The target was the ribonuclease inhibitor from Cruoricaptor ignavus.

Target sequence: MRIDFSNIGDYEDFYSEIAGKQEWAGGFINDLKTFMEEIKKNEHLQLEFINMSVGQLEDFEELLEMLDDLSSELSNFVFTYRLEQFDSE

Starting nanobody, numbered sequentially along the chain: QVQLQESGGGVVGPGGSLRLACAFSGRTSGIILMAWFRQTPGEERDFVAAILGPFDLPSYGDFVEGRFTITRDNAKNTVNLQMNFLKPEDTADYYCAAVYLEDDGEPTIYWGQGTQVTVSS

Backbone model:
């Protein structure tokens, strides 16, 4: 599953973006706890964030920490991220 | 301000390995991430790797292709780049960078002076 952060400005936008992915089993995901529980229900999930800005790394720090923790705890969950074109400004 | 000192550059044959280190000191509060860039003469700096400061979450440029590993040693305030399977095209000046996020949301980048890596064919 790949999430494009180009148009994500806050958690509401993030939850709207993941709601468009057909891999979630019909739960309402509108907070991090619910999202964590949906990840734990999946037998095999690879999650990649793309086009993340430096500002988004701070704005979504809680999400990133949760996903990193889950990646360490769950053998069937992989999380990676890619920064947007990170040039010398 | 933050002070950055790179080390570990040198000359190596194709397929060889080098380990770069960046010691950071001074004003280190507020660093969002530490990064490595590289530059060849006449070109812009290319992103190599970054590590997110609070919990050491790495990201890599596409050309790395699993050959490099960025790590952070919090006890020594160093960021390291282990480079394996080096190719002649990896020849460049490698720069350490510390990235801050200002109150207005603009990133500010502090650059080291660089360390030369040469992979001779």

All structures and outcomes here are predictions from a model, and none was checked by experiment.

The first candidate changed binder leucine 33 to asparagine in CDR1 and leucine 57 to tyrosine in CDR2, and was predicted to weaken binding greatly. Leu33 had rested on target Phe86, while binder Leu57 lay against target Asp68 and Tyr81 and made a backbone hydrogen bond to Tyr81. The mutant could not be placed reliably, so lost hydrophobic contact and added bulk were only possible causes.

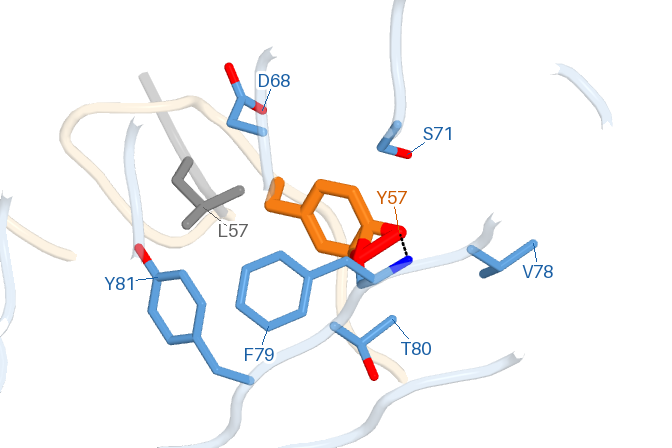
Leucine 57 to tyrosine, with the old side chain gray, the new one orange, and target residues including Asp68, Phe79 and Tyr81 blue. Here and below, any dashes link polar atoms that lie close in one sampled model; the text follows the consensus of the predictions, so the two can differ.

Changing proline 58 to methionine in CDR2, with valine 99 to tryptophan and proline 107 to histidine in CDR3, made the nanobody less likely to bind, by the model. Position 58 still grazed target Tyr81, both CDR3 positions still met target Val54, and Trp99 kept the contact with target Phe86. Binder Leu101, however, lost target Gly55, perhaps because the larger rings shifted the loop.

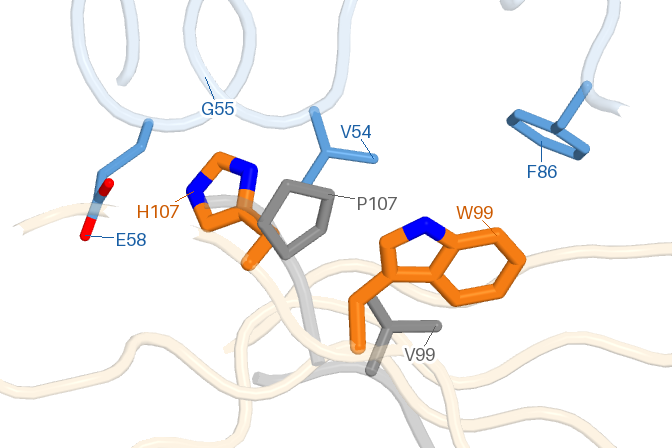
Proline 107 to histidine and valine 99 to tryptophan, near target Val54, Gly55, Glu58 and Phe86.

Binder leucine 57 to isoleucine and serine 59 to lysine, both in CDR2, were together predicted to weaken binding sharply. Both original residues had formed hydrogen bonds with Tyr81, on a target strand. No dependable complex emerged; branching near the backbone or a positive charge near target Arg82 may have disturbed that pairing.

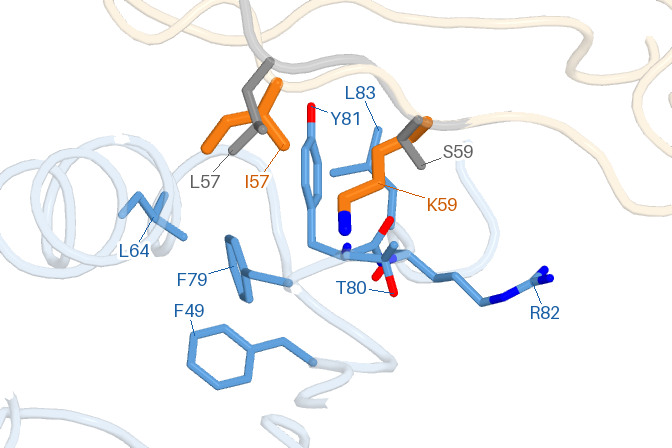
Leucine 57 to isoleucine and serine 59 to lysine, overlaid on the earlier design's pose beside target Phe79, Tyr81 and Arg82.

With serine 59 to valine alone, the model judged binding less likely. Valine still leaned on target Tyr81 but lost the hydrogen bond to its backbone. Since valine has no hydroxyl, this suggested that serine's small polar side chain offered something hydrophobic contact could not replace.

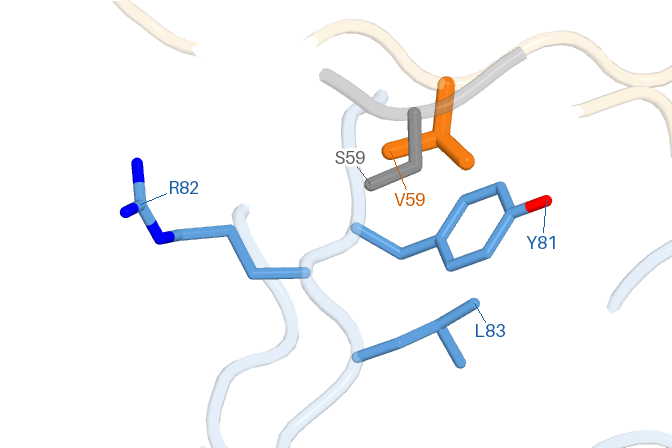
Serine 59 to valine, beside target Tyr81, Arg82 and Leu83.

On its own, binder leucine 57 to tyrosine was predicted to weaken binding greatly. Leucine's fit against target Asp68 and Tyr81 gave way to an uncertain complex, plausibly because the long, rigid tyrosine lacked room between helix and strand. This mutation was thus sufficient for a loss like the first candidate's.

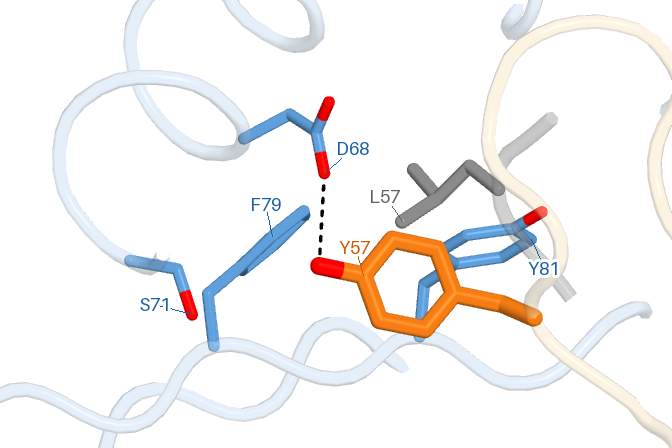
Leucine 57 to tyrosine, among target Asp68, Ser71, Phe79 and Tyr81.

Proline 58 to methionine, also taken alone, left the nanobody less likely to bind, by the model. Either residue only brushed target Tyr81, so the contacts did not explain the loss.

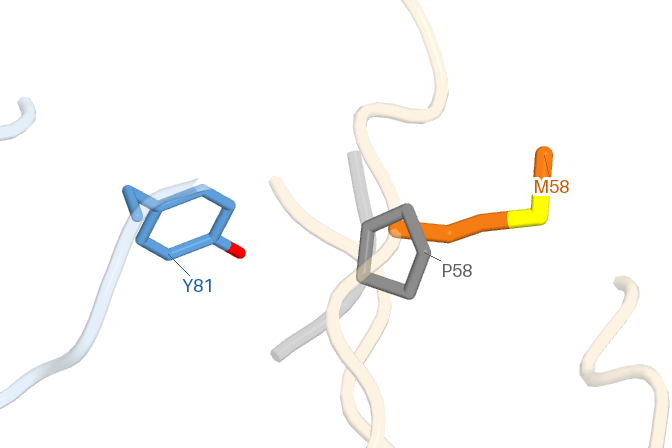
Proline 58 to methionine, next to target Tyr81.

The next candidate combined alanine 50 to valine with proline 58 to phenylalanine in CDR2, and predicted binding was much weaker. Ala50 had lightly touched target Tyr81 and Leu83, and Pro58 had skimmed Tyr81. Larger side chains may have crowded the strand, though there was no reliable structure to confirm it.

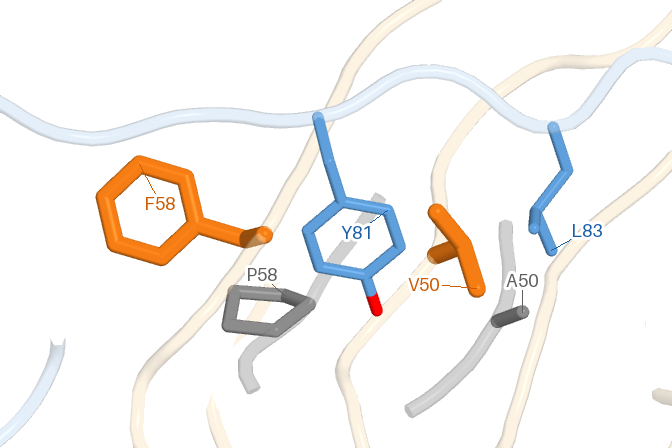
Alanine 50 to valine and proline 58 to phenylalanine, with target Tyr81 and Leu83.

Mutating binder phenylalanine 55 to methionine and leucine 57 to proline in CDR2, plus leucine 101 to lysine in CDR3, made binding far less likely, by the model. Phe55 had covered target helix residues Glu61, Leu64, Glu65 and Asp68, and Leu101 had met target Gly55 and Glu58. The new contacts were unresolved. Proline restricts the backbone and lacks an amide hydrogen, so it could have disrupted the bond to target Tyr81, but its effect was not isolated.

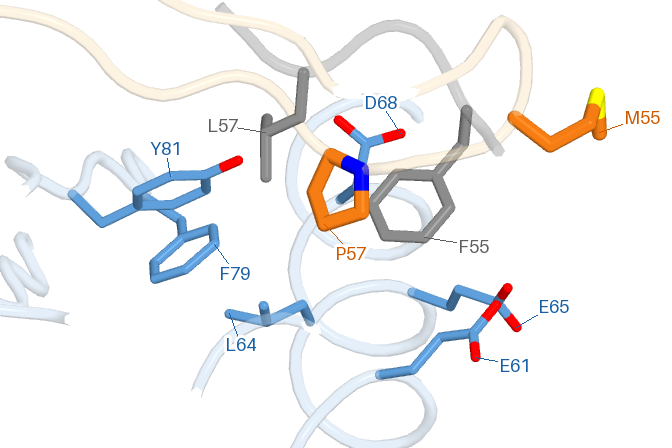
Leucine 57 to proline and phenylalanine 55 to methionine, near target Glu61, Leu64, Asp68 and Tyr81.

Leucine 33 to valine with serine 59 to aspartate was predicted to weaken binding. Position 33 exchanged target Phe86 for Leu83. Asp59 formed a salt bridge with target Arg82 and bonded to the backbone of Leu83 instead of Tyr81, while binder Phe55 lost target Leu64. The new charge pair apparently did not compensate for these rearrangements.

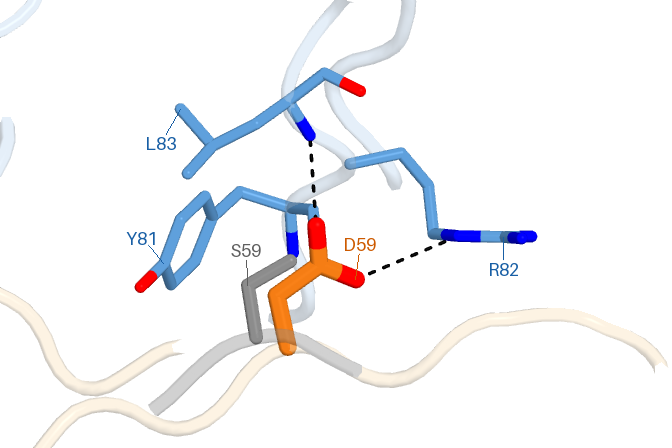
Serine 59 to aspartate, alongside target Tyr81, Arg82 and Leu83.

In CDR2, leucine 52 to methionine left predicted binding essentially unchanged. The flexible methionine kept target Leu57 and also reached target Leu64, but binder Leu33 and Phe47 both lost target Phe86. Gain and loss may have cancelled, and the mutation was not kept.

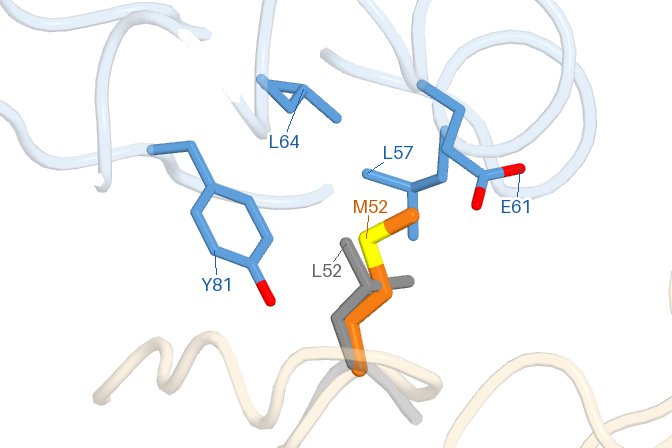
Leucine 52 to methionine, amid target Leu57, Glu61, Leu64 and Tyr81.

A candidate carrying leucine 33 to isoleucine, alanine 50 to glutamate and proline 107 to phenylalanine was far less likely to bind, by the model. The original residues had faced largely nonpolar target surface: Phe86, Tyr81 with Leu83, and Val54, respectively. Burying a charge at position 50 could have been costly, but without a trustworthy complex the cause remained open.

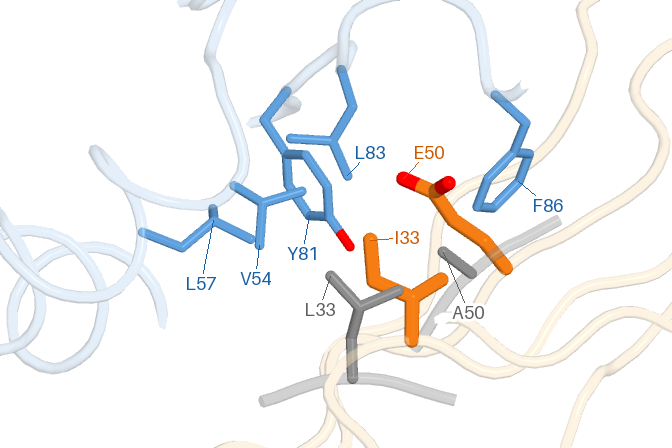
Leucine 33 to isoleucine and alanine 50 to glutamate, near target Val54, Tyr81, Leu83 and Phe86.

Phenylalanine 55 to leucine, serine 59 to aspartate and leucine 101 to tryptophan were jointly predicted to weaken binding severely. They altered the binder's contacts with the target around Leu64, Tyr81 and Glu58 all at once. The model found no convincing arrangement, and no single mutation could be blamed.

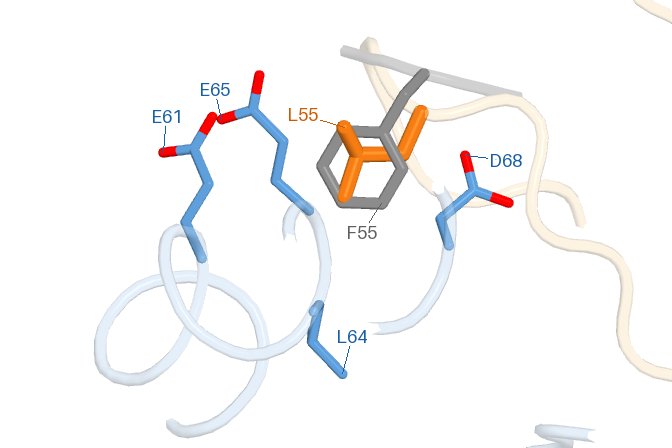
Phenylalanine 55 to leucine, facing target Glu61, Leu64, Glu65 and Asp68.

After alanine 50 to serine, phenylalanine 55 to valine and serine 59 to glycine, the model rated binding much less likely. Valine offered less surface to the target helix, and glycine had no hydroxyl for the backbone of target Tyr81. Either might have mattered, but the mutant's placement was uncertain. The starting nanobody remained the best design so far.

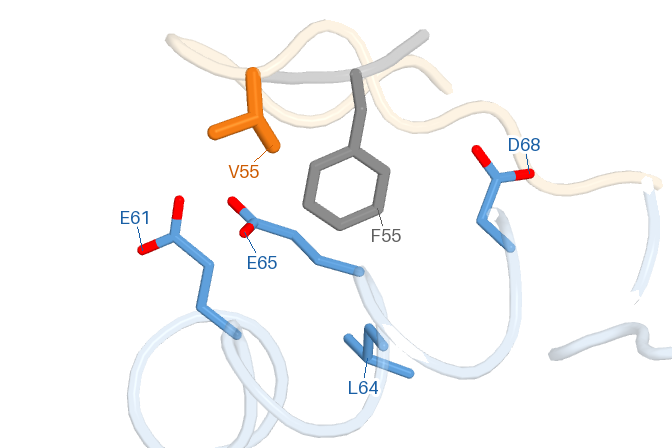
Phenylalanine 55 to valine, opposite target Glu61, Leu64, Glu65 and Asp68.

Phenylalanine 55 to leucine, aspartate 56 to proline and valine 99 to isoleucine were together predicted to strengthen binding. Leu55 retained target Leu64 and Glu65 while giving up Glu61 and Asp68. Pro56 grazed target Asp68, whereas Asp56 had no steady partner. Ile99 preserved the contacts with target Val54 and Phe86, and binder Leu33 gained target Leu57. Removing a negative charge near an acidic helix, or stiffening CDR2, may have helped, although the contributions were not separated. All three mutations were carried forward.

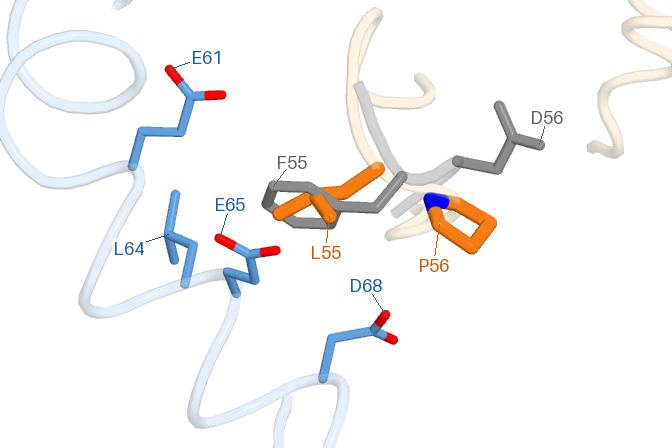
Phenylalanine 55 to leucine and aspartate 56 to proline, with target Glu61, Leu64, Glu65 and Asp68.

On this new background, leucine 33 to valine, alanine 50 to glycine and proline 58 to alanine lowered the modelled likelihood of binding. Val33 scarcely reached target Leu57 and Leu83, against which leucine had nestled, and Gly50 lost a light touch on Leu83. Position 58 still brushed target Tyr81. Binder Leu52 gained Tyr81, but binder Pro107 lost target Val54. The smaller side chains probably loosened the hydrophobic packing, and the candidate was dropped.

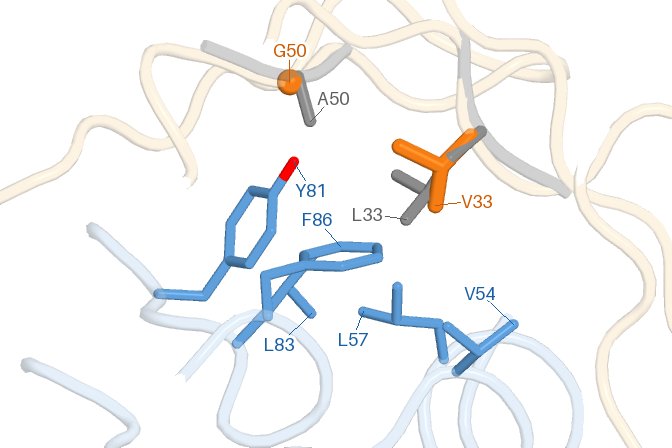
Leucine 33 to valine and alanine 50 to glycine, around target Leu57, Tyr81 and Leu83.

Glutamate 102 to aspartate, in CDR3, made the nanobody more likely to bind, by the model. The mutation shortened the side chain while preserving its charge. Neither residue touched the target consistently, so the contacts offered no explanation. Asp102 joined the best design so far.

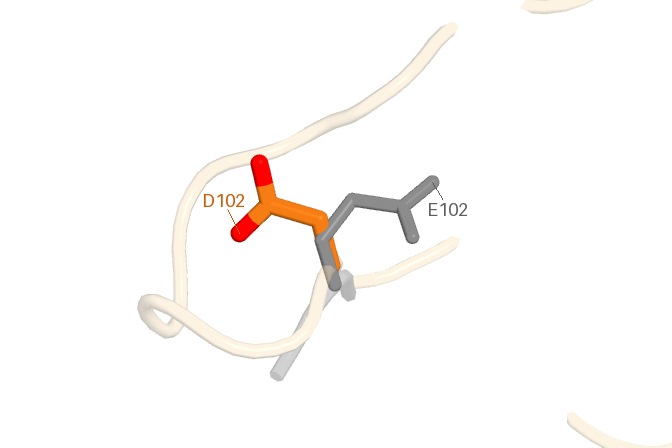
Glutamate 102 to aspartate, with no target residue near enough to be drawn.

Serine 59 to arginine was predicted to weaken binding greatly. Arginine kept the hydrogen bond to the backbone of target Tyr81 and added a salt bridge with target Asp87, but brought its positive charge close to target Arg82. Binder Leu33 and Phe47 also lost target Leu83, and binder Leu57 lost target Phe79. Repulsion and bulk seemingly outweighed the bridge, and serine stayed.

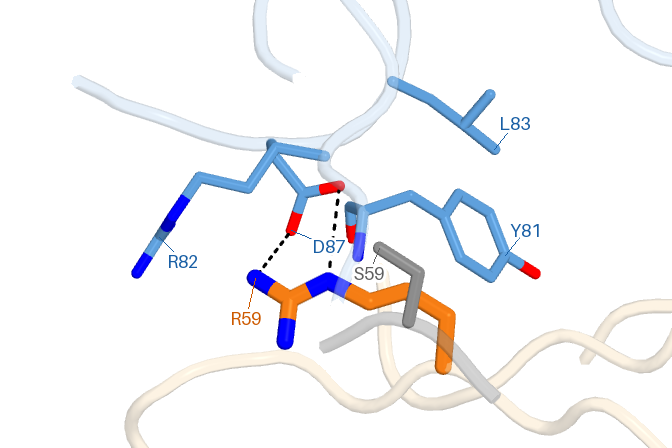
Serine 59 to arginine, beside target Tyr81, Arg82, Leu83 and Asp87.

Proline 54 to lysine and proline 58 to alanine, both in CDR2, were predicted to strengthen binding over the best design so far. Where Pro54 had hardly reached target Glu61, Lys54 formed a salt bridge with it, while Ala58 kept the faint contact with target Tyr81. A positive charge plausibly suited the acidic helix, although lysine was never tried alone. Both mutations were kept.

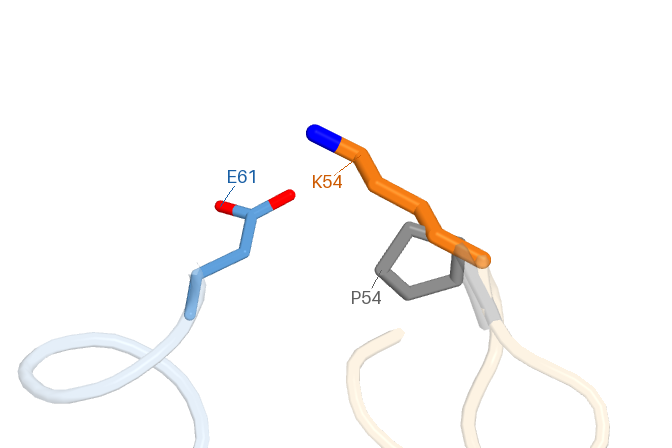
Proline 54 to lysine, next to target Glu61.

That candidate was the best overall and, by the model, far more likely to bind than the starting nanobody. Its new residues were Lys54, Leu55, Pro56, Ala58, Ile99 and Asp102.

Final sequence: QVQLQESGGGVVGPGGSLRLACAFSGRTSGIILMAWFRQTPGEERDFVAAILGKLPLASYGDFVEGRFTITRDNAKNTVNLQMNFLKPEDTADYYCAAIYLDDDGEPTIYWGQGTQVTVSS

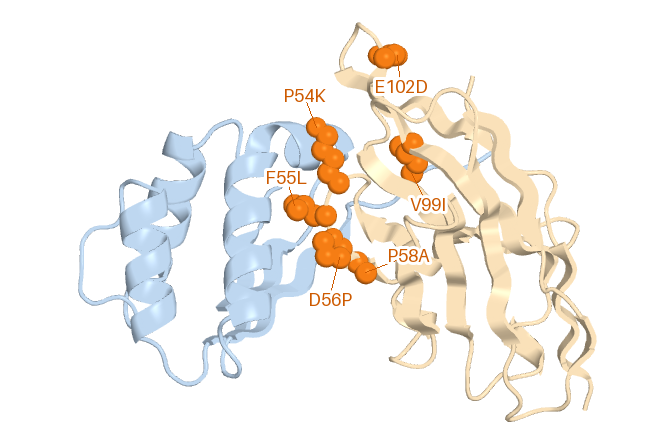
The final complex, with the target pale blue, the binder pale orange, and side chains that differ from the start as orange spheres.

Against this target, the predictions favored a binder that followed the Tyr81 strand closely. Leucine at binder position 57 and serine at 59 supplied packing and hydrogen bonds there, and framework Asp62 paired with target Arg82. Hydrophobic binder residues covered the neighboring surface: Leu33 and Leu52 on target Leu57, framework Phe37 and Phe47 on target Phe86, and Ile32, Ile99, Leu101 and Pro107 around target Val54. Opposite the acidic helix, the favored combination was a positive residue at binder position 54, an aliphatic one at 55 and proline in place of aspartate at 56.

The predictions disfavored tyrosine at binder position 57, methionine at 58, and valine or arginine at 59. Every candidate that replaced binder Leu33, Ala50, Leu57 or Ser59 fared worse, though often with other mutations present. A new salt bridge accompanied a predicted gain only when the surrounding packing and the hydrogen bonds to the strand were preserved.